A nanobody against a single-stranded DNA-binding protein from Veillonella

A glutamate stands out at this site on the Veillonella single-stranded DNA-binding protein: an acidic residue on a strand, among hydrophobic and basic neighbours, that hydrogen-bonds to both a side chain and the backbone of the starting nanobody. Every structure and binding effect described here is a computer prediction, and none has been measured.

The target sequence is: MISQNEVHLAGWLVNDAVVGYTKDNREVAIFTMVTYRDNDREKKEYHRVVSLRNASEIGILKSGEGVHVWGTLHTRTYTTKNGIEKTVTEIVAHNVTMEM

The starting nanobody is: QVQLVESGGGLVQAGGSLRLSCAASGSAIGLLDMGWYRQAPGKQRELVAVIDSDGDTDYADSVEGRSTISSDNAKNTVYLQLSSLKPEDTAVYYCNAFWTFVVNPDLYLYYWGQGTQVTVSS

In silico complex, binder last:
């Protein structure tokens, strides 16, 4: 079996997208989006989305806009100064499209 | 492009209190992690407090028990409450917003304010 890591999410931005430049001058767009488990508005799932492609186009997206995201899950664990381990998961998008 | 503007600094007597504010543009609170740093003359900038996008906080040992970081997402503002101030707390205090990427930890976004001066007299 070959491992697979593929994500497709359809949901809405919860904040305006942010565009910035990393240390090595790569343009990047970031946003958080919400999906509803079982289409239940009380069962919100929040997802960190990062795109290194089309960042300027993604950066015009505003809070409340609907999007489709195709990408991969990336997870990292780090330890805070107080010794608490935290796990962060983000979706690295290879495609983001607007949904009307 | 996130812009950060600090305010609330000034001259205060030892033992006093100040509340520093950091107003953020671009809906940064709730998306980015936020922090306060300080730099005294001739010293390197050091961490004071952090509040992550989930609201969890962490403090430097030098201010633990004497400081509280908090956020108001509706006002897009982060606060640092300092109490029991000492002359050694004299510094320029900087607000910082950051995102540490999971995909590559050598990549990160950092935004800095211009700083607000805190001076603690005896």
């Amino acid at each position: 079996m070959i491992s697979q890591n593929e994500v497709h999410l359809a949901g809405w931005l919860v904040n305006d997208a942010v565009v910035g430049y990393t240390k090595d001058n790569r343009e990047v767009a970031i946003f958080t989006m919400v999906t509803y488990r079982d289409n239940d508005r009380e069962k919100k799932e929040y997802h960190r989305v990062v795109s290194l492609r089309n960042a300027s186009e993604i950066g015009i997206l505003k809070s409340g806009e609907g999007v489709h995201v195709w990408g991969t899950l990336h997870t990292r664990t780090y330890t805070t100064k107080n010794g608490i381990e935290k796990t962060v998961t983000e979706i690295v998008a290879h495609n983001v499209t607007m949904e009307m | 492009q996130v812009q950060l503007v600090e305010s609330g600094g000034g001259l205060v007597q030892a033992g006093g209190s100040l509340r520093l504010s950091c107003a953020a543009s671009g809906s940064a609170i709730g998306l980015l992690d936020m922090g306060w740093y300080r730099q005294a003359p001739g010293k390197q900038r050091e961490l004071v407090a952090v509040i992550d996008s989930d609201g969890d906080t962490d403090y430097a040992d030098s201010v633990e028990g004497r400081s509280t970081i908090s956020s108001d997402n509706a006002k897009n503002t982060v606060y640092l409450q300092l109490s029991s101030l000492k002359p050694e707390d004299t510094a320029v205090y900087y607000c910082n917003a950051f995102w540490t990427f999971v995909v590559n930890p050598d990549l990160y976004l950092y935004y800095w304010g211009q700083g607000t001066q805190v001076t603690v007299s005896s």

Numbering runs sequentially along each chain and follows no antibody scheme. The glutamate is Glu90, and its partners lie in the binder's CDR3: Trp99 and the backbone at Val102 and Val103. Nearby, the binder's Phe101 rests on target Thr22, Val28 and Val50. Leu31 in CDR1 covers target Asn15, Val18, Ile30 and Phe31, while the CDR2 aspartates face target Lys81, Asn82 and Lys86. Each round mutates the working design, the best sequence so far, and is judged against it.

The D58S/L109H mutant should bind the target less avidly than the starting design. Asp58 in CDR2 hydrogen-bonds to target Asn82 and the backbone of Lys81, and Leu109 in CDR3 lies against target Gly20. The mutant has no reliable modelled pose, so the loss could come from removing the carboxylate, from making the leucine position polar, or from both.

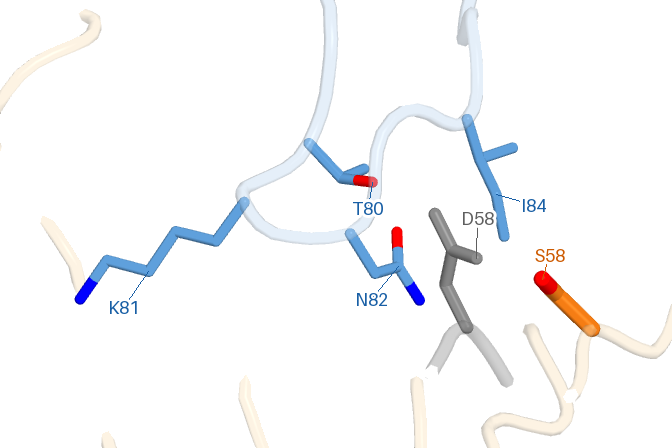
D58S beside target Thr80, Lys81, Asn82 and Ile84, with the old side chain gray, the new one orange and target residues blue. Dashes in these pictures mark polar contacts in a single prediction; some don't hold up in repeat predictions, and the text doesn't count them.

The S53T/V102A variant looks, in the model, like a better binder than the working design. Position 53 in CDR2 has no lasting contact as either residue. Ala102 gives up the valine's contact with target Arg76 but keeps His74, Thr75, Val88 and the bond to Glu90. The binder's Thr100 gains a backbone hydrogen bond to target Arg48 and packing on Tyr78. A smaller side chain may let CDR3 settle closer, although the two mutations are not separated. Both are carried forward.

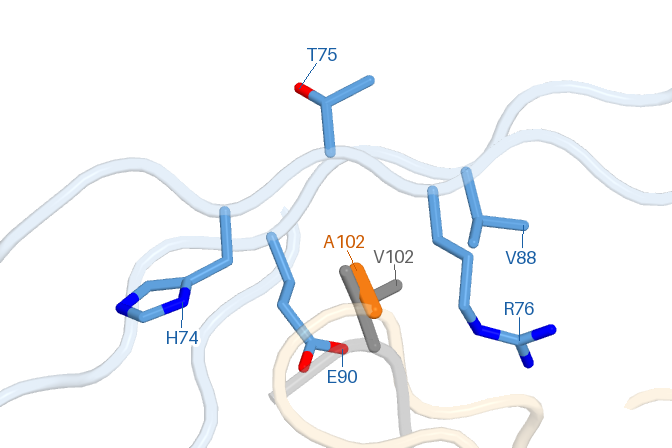
V102A among target His74, Thr75, Arg76, Val88 and Glu90.

With D52L/Y111V in place, the binder is predicted to match the working design. Leu52 in CDR2 replaces a salt bridge to target Lys86 with packing, and the binder's Asp54 takes up a bridge to that lysine, which may compensate. In CDR3, Val111 loses the tyrosine's hydrogen bond to the backbone of target Val19 and only grazes Val18. Neither mutation is kept.

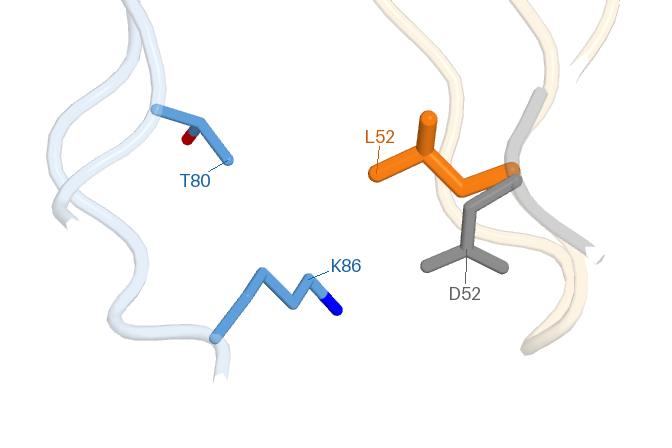
D52L near target Thr80 and Lys86.

The D58R/T100E mutant should bind less avidly than the working design. Arg58 trades the aspartate's hydrogen bonds to the target's Thr80, Lys81 and Asn82 for packing on Ile84, and brings positive charge to a lysine-bearing loop. Glu100 still touches target Tyr78 but loses Val88 and the backbone bond to Arg48. Either change could be responsible.

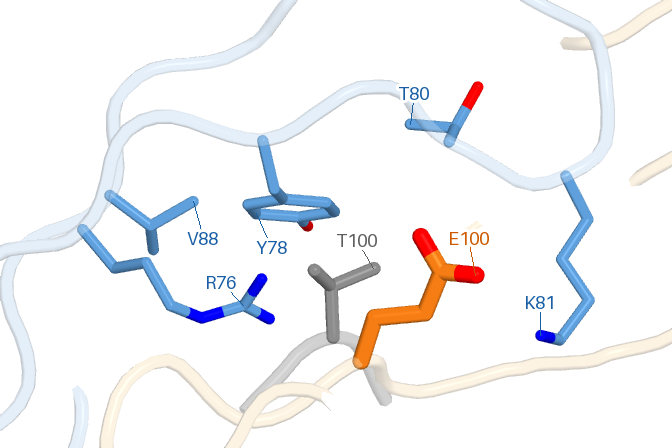
T100E with target Arg76, Tyr78, Thr80, Lys81 and Val88.

The W99Y variant looks like a worse binder than the working design in the prediction. Like tryptophan, tyrosine packs on target Ile30, Arg48 and Val50 and hydrogen-bonds to Glu90. The neighbouring Thr100, however, loses its hold on target Arg48 and Tyr78. The larger indole may seat this stretch of CDR3 in a way that a phenol cannot.

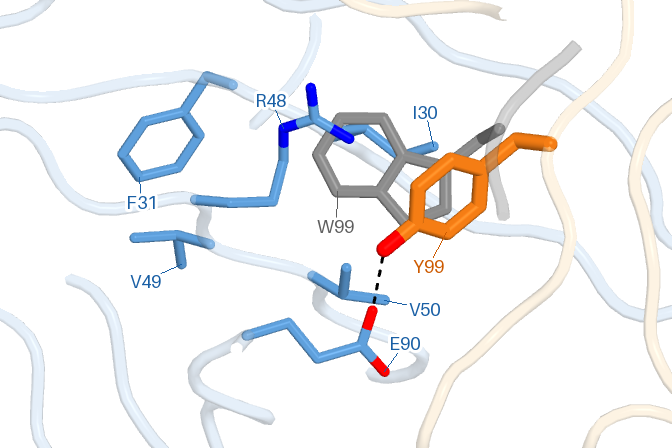
W99Y against target Ile30, Phe31, Arg48, Val49, Val50 and Glu90.

With T100E/A102H in place, the binder is expected to underperform the working design by a wide margin. Glu100 makes no lasting contact. His102 packs and hydrogen-bonds with target Arg76, abandoning the alanine's place against His74, Thr75, Val88 and Glu90. The binder's Phe101 also loses target Val28 and a backbone bond to Arg76. The pair appears to dislodge the centre of the loop.

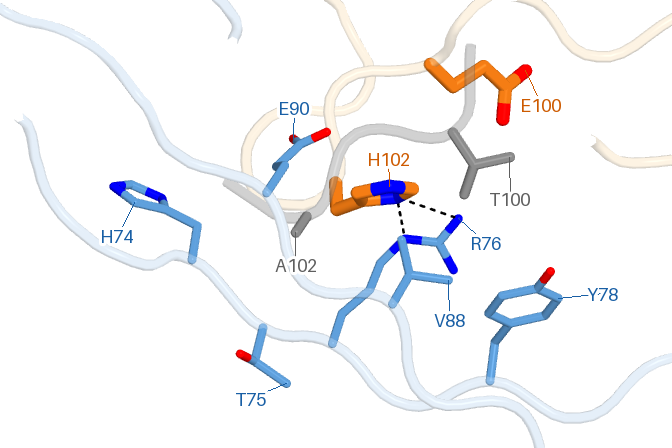
A102H and T100E with target His74, Thr75, Arg76, Tyr78, Val88 and Glu90.

The A102K mutant should bind far less avidly than the working design. A lysine might seem a natural partner for target Glu90, but no dependable pose emerges. Alanine meets that glutamate through its backbone while its methyl group fits among target His74, Thr75 and Val88. A long, charged side chain probably cannot share so close a fit, especially with target Arg76 nearby.

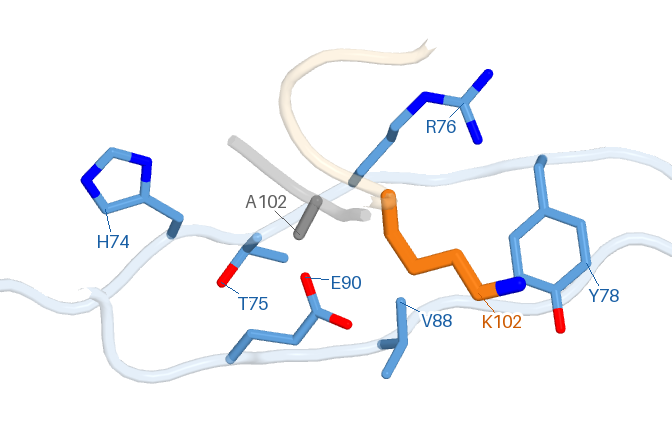
A102K with target His74, Thr75, Arg76, Tyr78, Val88 and Glu90.

The T100I/V103F variant looks like a better binder than the working design when modelled. Ile100 preserves the backbone bond to target Arg48 and the packing on Tyr78. Phe103 keeps the valine's contacts with target His74, Val92 and Glu90, and its ring extends to Leu52. Covering more hydrophobic surface without disturbing those backbone bonds is a plausible reason, though the credit cannot be divided. Both mutations join the working design.

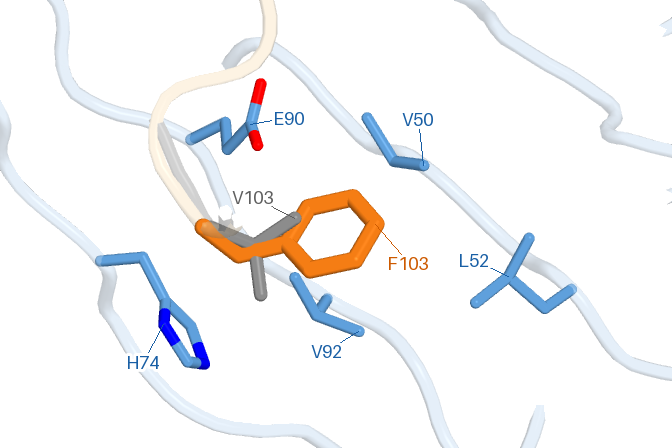
V103F with target Val50, Leu52, His74, Glu90 and Val92.

With W99F/Y111L in place, the binder is predicted to underperform the working design. Phe99 still packs on target Ile30, Arg48 and Val50 but has no donor for Glu90. Leu111 loses the tyrosine's faint contact with target Val18, Val19 and Gly20. The binder's Phe101 and Ala102 also let go of target Arg76 and Val88, respectively, suggesting a looser loop.

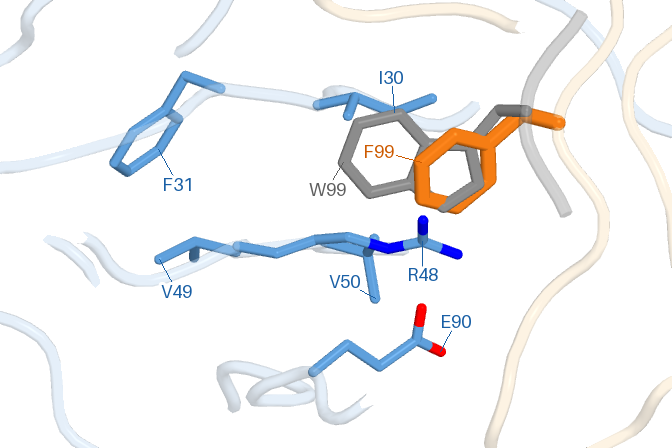
W99F against target Ile30, Phe31, Arg48, Val49, Val50 and Glu90.

The S27E/I100Y mutant should bind less avidly than the working design. Ser27 in CDR1 touches target Asn15 and hydrogen-bonds to the backbone of Asp16, whereas Glu27 puts a negative charge close to that aspartate. Tyr100 repeats the isoleucine's contacts with target Arg48 and Tyr78. Repulsion is the more visible explanation, but a cost from the tyrosine is not excluded.

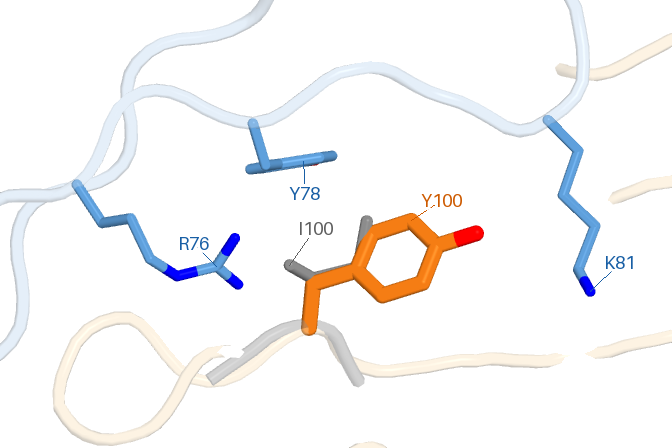
I100Y near target Arg76, Tyr78 and Lys81.

The F101Q/Y108H variant looks, by computation, like a much worse binder than the working design. In CDR3, Phe101 covers target Thr22, Val28 and Val50, and Tyr108 leans on target Lys23. No trustworthy pose remains to inspect. Putting a polar amide in place of a ring on two valines is the likelier cause, though the histidine may contribute.

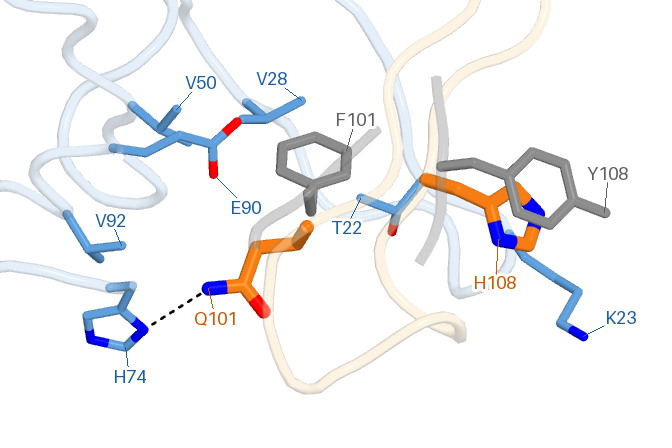
F101Q and Y108H with target Thr22, Lys23, Val28, Val50, His74, Glu90 and Val92.

With W99V/D106G in place, the binder is expected to fall far below the working design. Val99 reaches only target Ile30, leaving Arg48, Val50 and Glu90 behind. Position 106 in CDR3 just brushes target Lys23 as either residue. The contacts point to the missing indole, although glycine could also make the loop more flexible.

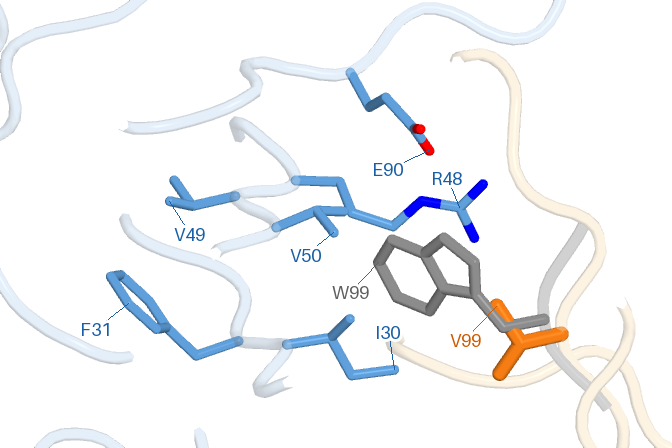
W99V against target Ile30, Phe31, Arg48, Val49, Val50 and Glu90.

The Y108N mutant should bind the target more avidly than the working design. The tyrosine's packing on target Lys23 gives way to glancing contacts with Thr22, Lys23 and Arg76. Elsewhere, the binder's Phe101 gains target Glu90 and Asp58 gains target Ile84, while Asp56 loses its salt bridge to target Lys86. These shifts do not clearly explain the gain, but the ring at 108 appears dispensable. Asn108 is carried forward.

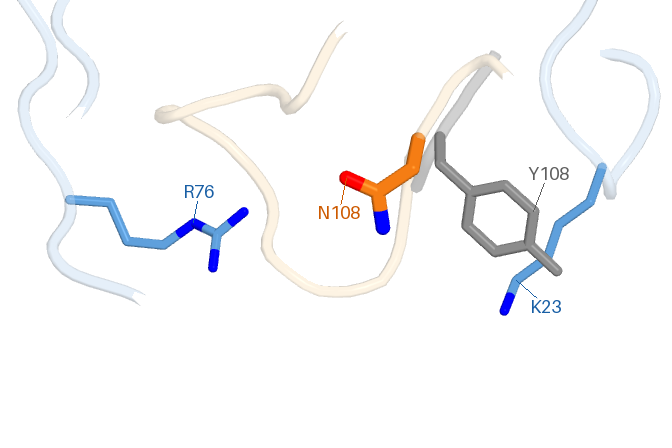
Y108N near target Lys23 and Arg76.

The W99Q/I100Y variant looks like a far worse binder than the working design in the prediction, and it finds no convincing pose. Glutamine could in principle donate a hydrogen bond to target Glu90, but it lacks the broad face that tryptophan lays on Ile30, Arg48 and Val50. Replacing Ile100, which sits on target Tyr78 and Val88, may add to the loss.

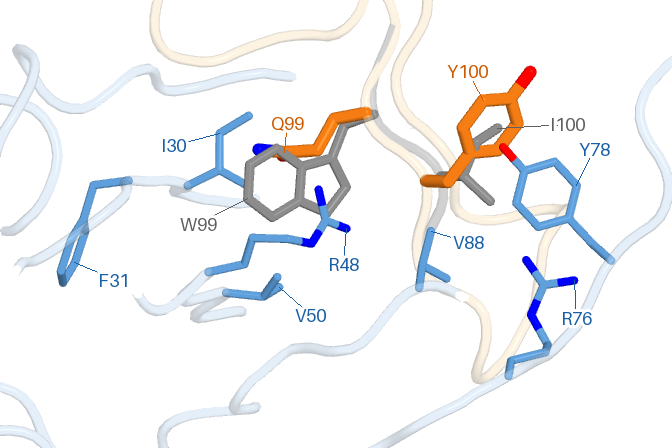
I100Y and W99Q laid onto the earlier design's pose, with target Ile30, Phe31, Arg48, Val50, Arg76, Tyr78 and Val88.

With W99F alone in place, the binder is predicted to underperform the working design. Phenylalanine again keeps the packing on target Ile30, Arg48 and Val50 and forfeits the hydrogen bond to Glu90, and the binder's Phe101 loses its own contact with that glutamate. Since tyrosine keeps the bond and also falls short, the position seems to need the indole's size and shape along with its donor.

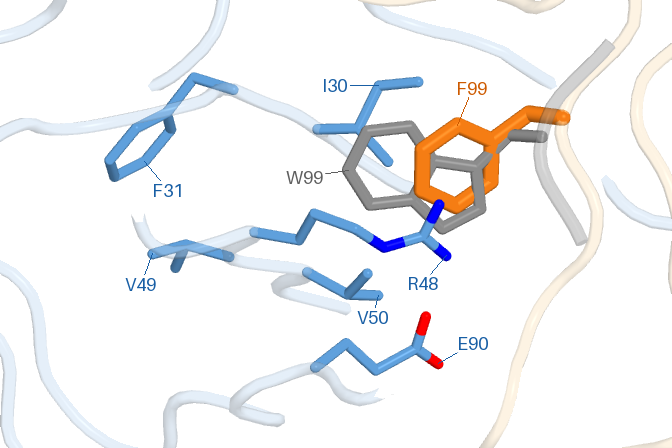
W99F with target Ile30, Phe31, Arg48, Val49, Val50 and Glu90.

The W99S/F101E mutant should bind far less avidly than the working design, and it cannot be placed reliably on the target. Both rings that cover target Ile30 and Val50 are gone. Serine is probably too small to fill the tryptophan's space, and Glu101 would bring a carboxylate to a largely hydrophobic patch beside target Glu90.

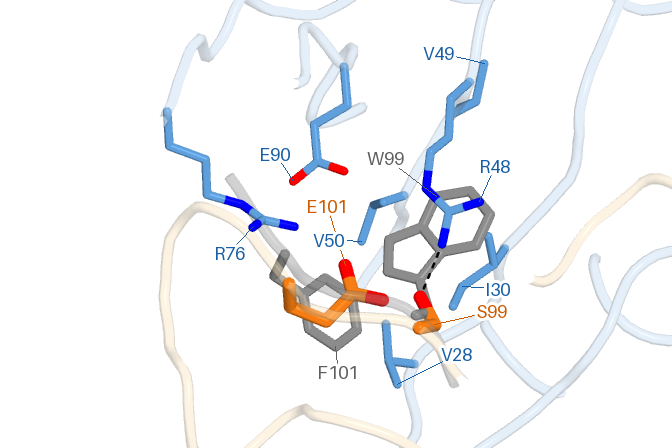
F101E and W99S with target Val28, Ile30, Arg48, Val49, Val50, Arg76 and Glu90.

The A102T/Y111G variant looks like a much worse binder than the working design, with no credible modelled pose. Threonine is about the size of the original valine, so bulk alone is an incomplete explanation; its hydroxyl may be unwelcome where alanine meets target His74, Thr75 and Val88. Tyr111 only skims target Val18, Val19 and Gly20, but a glycine there could destabilize the base of CDR3.

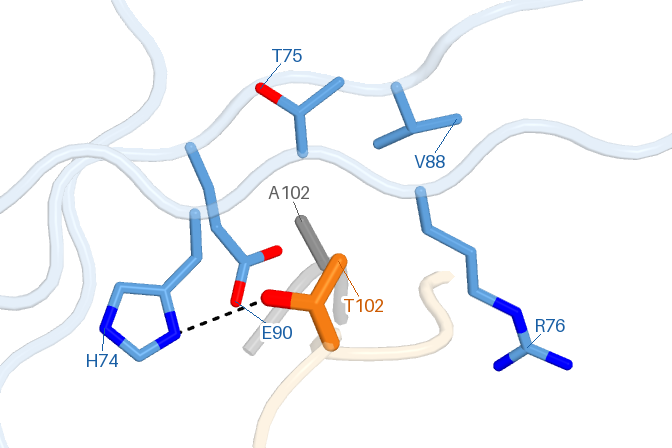
A102T among target His74, Thr75, Arg76, Val88 and Glu90.

With D58H/P105W in place, the binder is expected to underperform the working design. His58 keeps the contact with target Ile84 and adds Asn82, while Trp105 in CDR3 packs on target Arg76 as the proline does. The contacts do not account for the decline, which might reflect the loss of negative charge or of proline's restraint on the loop.

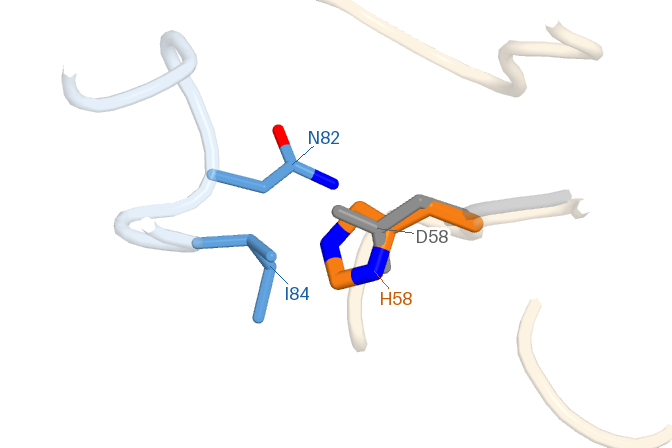
D58H beside target Asn82 and Ile84.

The best design overall carries S53T/T100I/V102A/V103F/Y108N. It is predicted to bind far better than the starting nanobody, with moderate confidence in the modelled interface.

Its sequence is: QVQLVESGGGLVQAGGSLRLSCAASGSAIGLLDMGWYRQAPGKQRELVAVIDTDGDTDYADSVEGRSTISSDNAKNTVYLQLSSLKPEDTAVYYCNAFWIFAFNPDLNLYYWGQGTQVTVSS

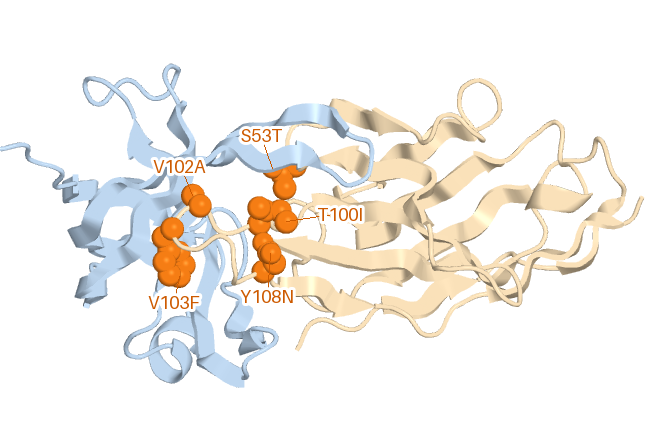
The whole final complex, with the target pale blue, the binder pale orange and the side chains that differ from the start as orange spheres.

The predictions favor a binder that lays CDR3 residues 99 to 103 across the target's strands, with backbone hydrogen bonds to target Arg48, Arg76 and Glu90. Position 99 calls for tryptophan, which both covers target Ile30, Arg48 and Val50 and bonds to Glu90. Position 102 does best with alanine, small and nonpolar. On the evidence of paired mutations, isoleucine suits position 100 against target Tyr78 and Val88, and phenylalanine suits both 101, over target Val28, Ile30 and Val50, and 103, over target Leu52, His74 and Val92. At the margins, asparagine is preferred to tyrosine at 108, and the best design retains Ser27, Leu31, Asp58, Pro105 and Leu109.

The predictions argue against replacing Trp99, even with another aromatic residue, and against a long, charged side chain at 102. With less certainty, they disfavor other polar residues at 101 and 102, glutamate at 100, an acidic residue facing target Asp16, and the loss of the binder's Asp58.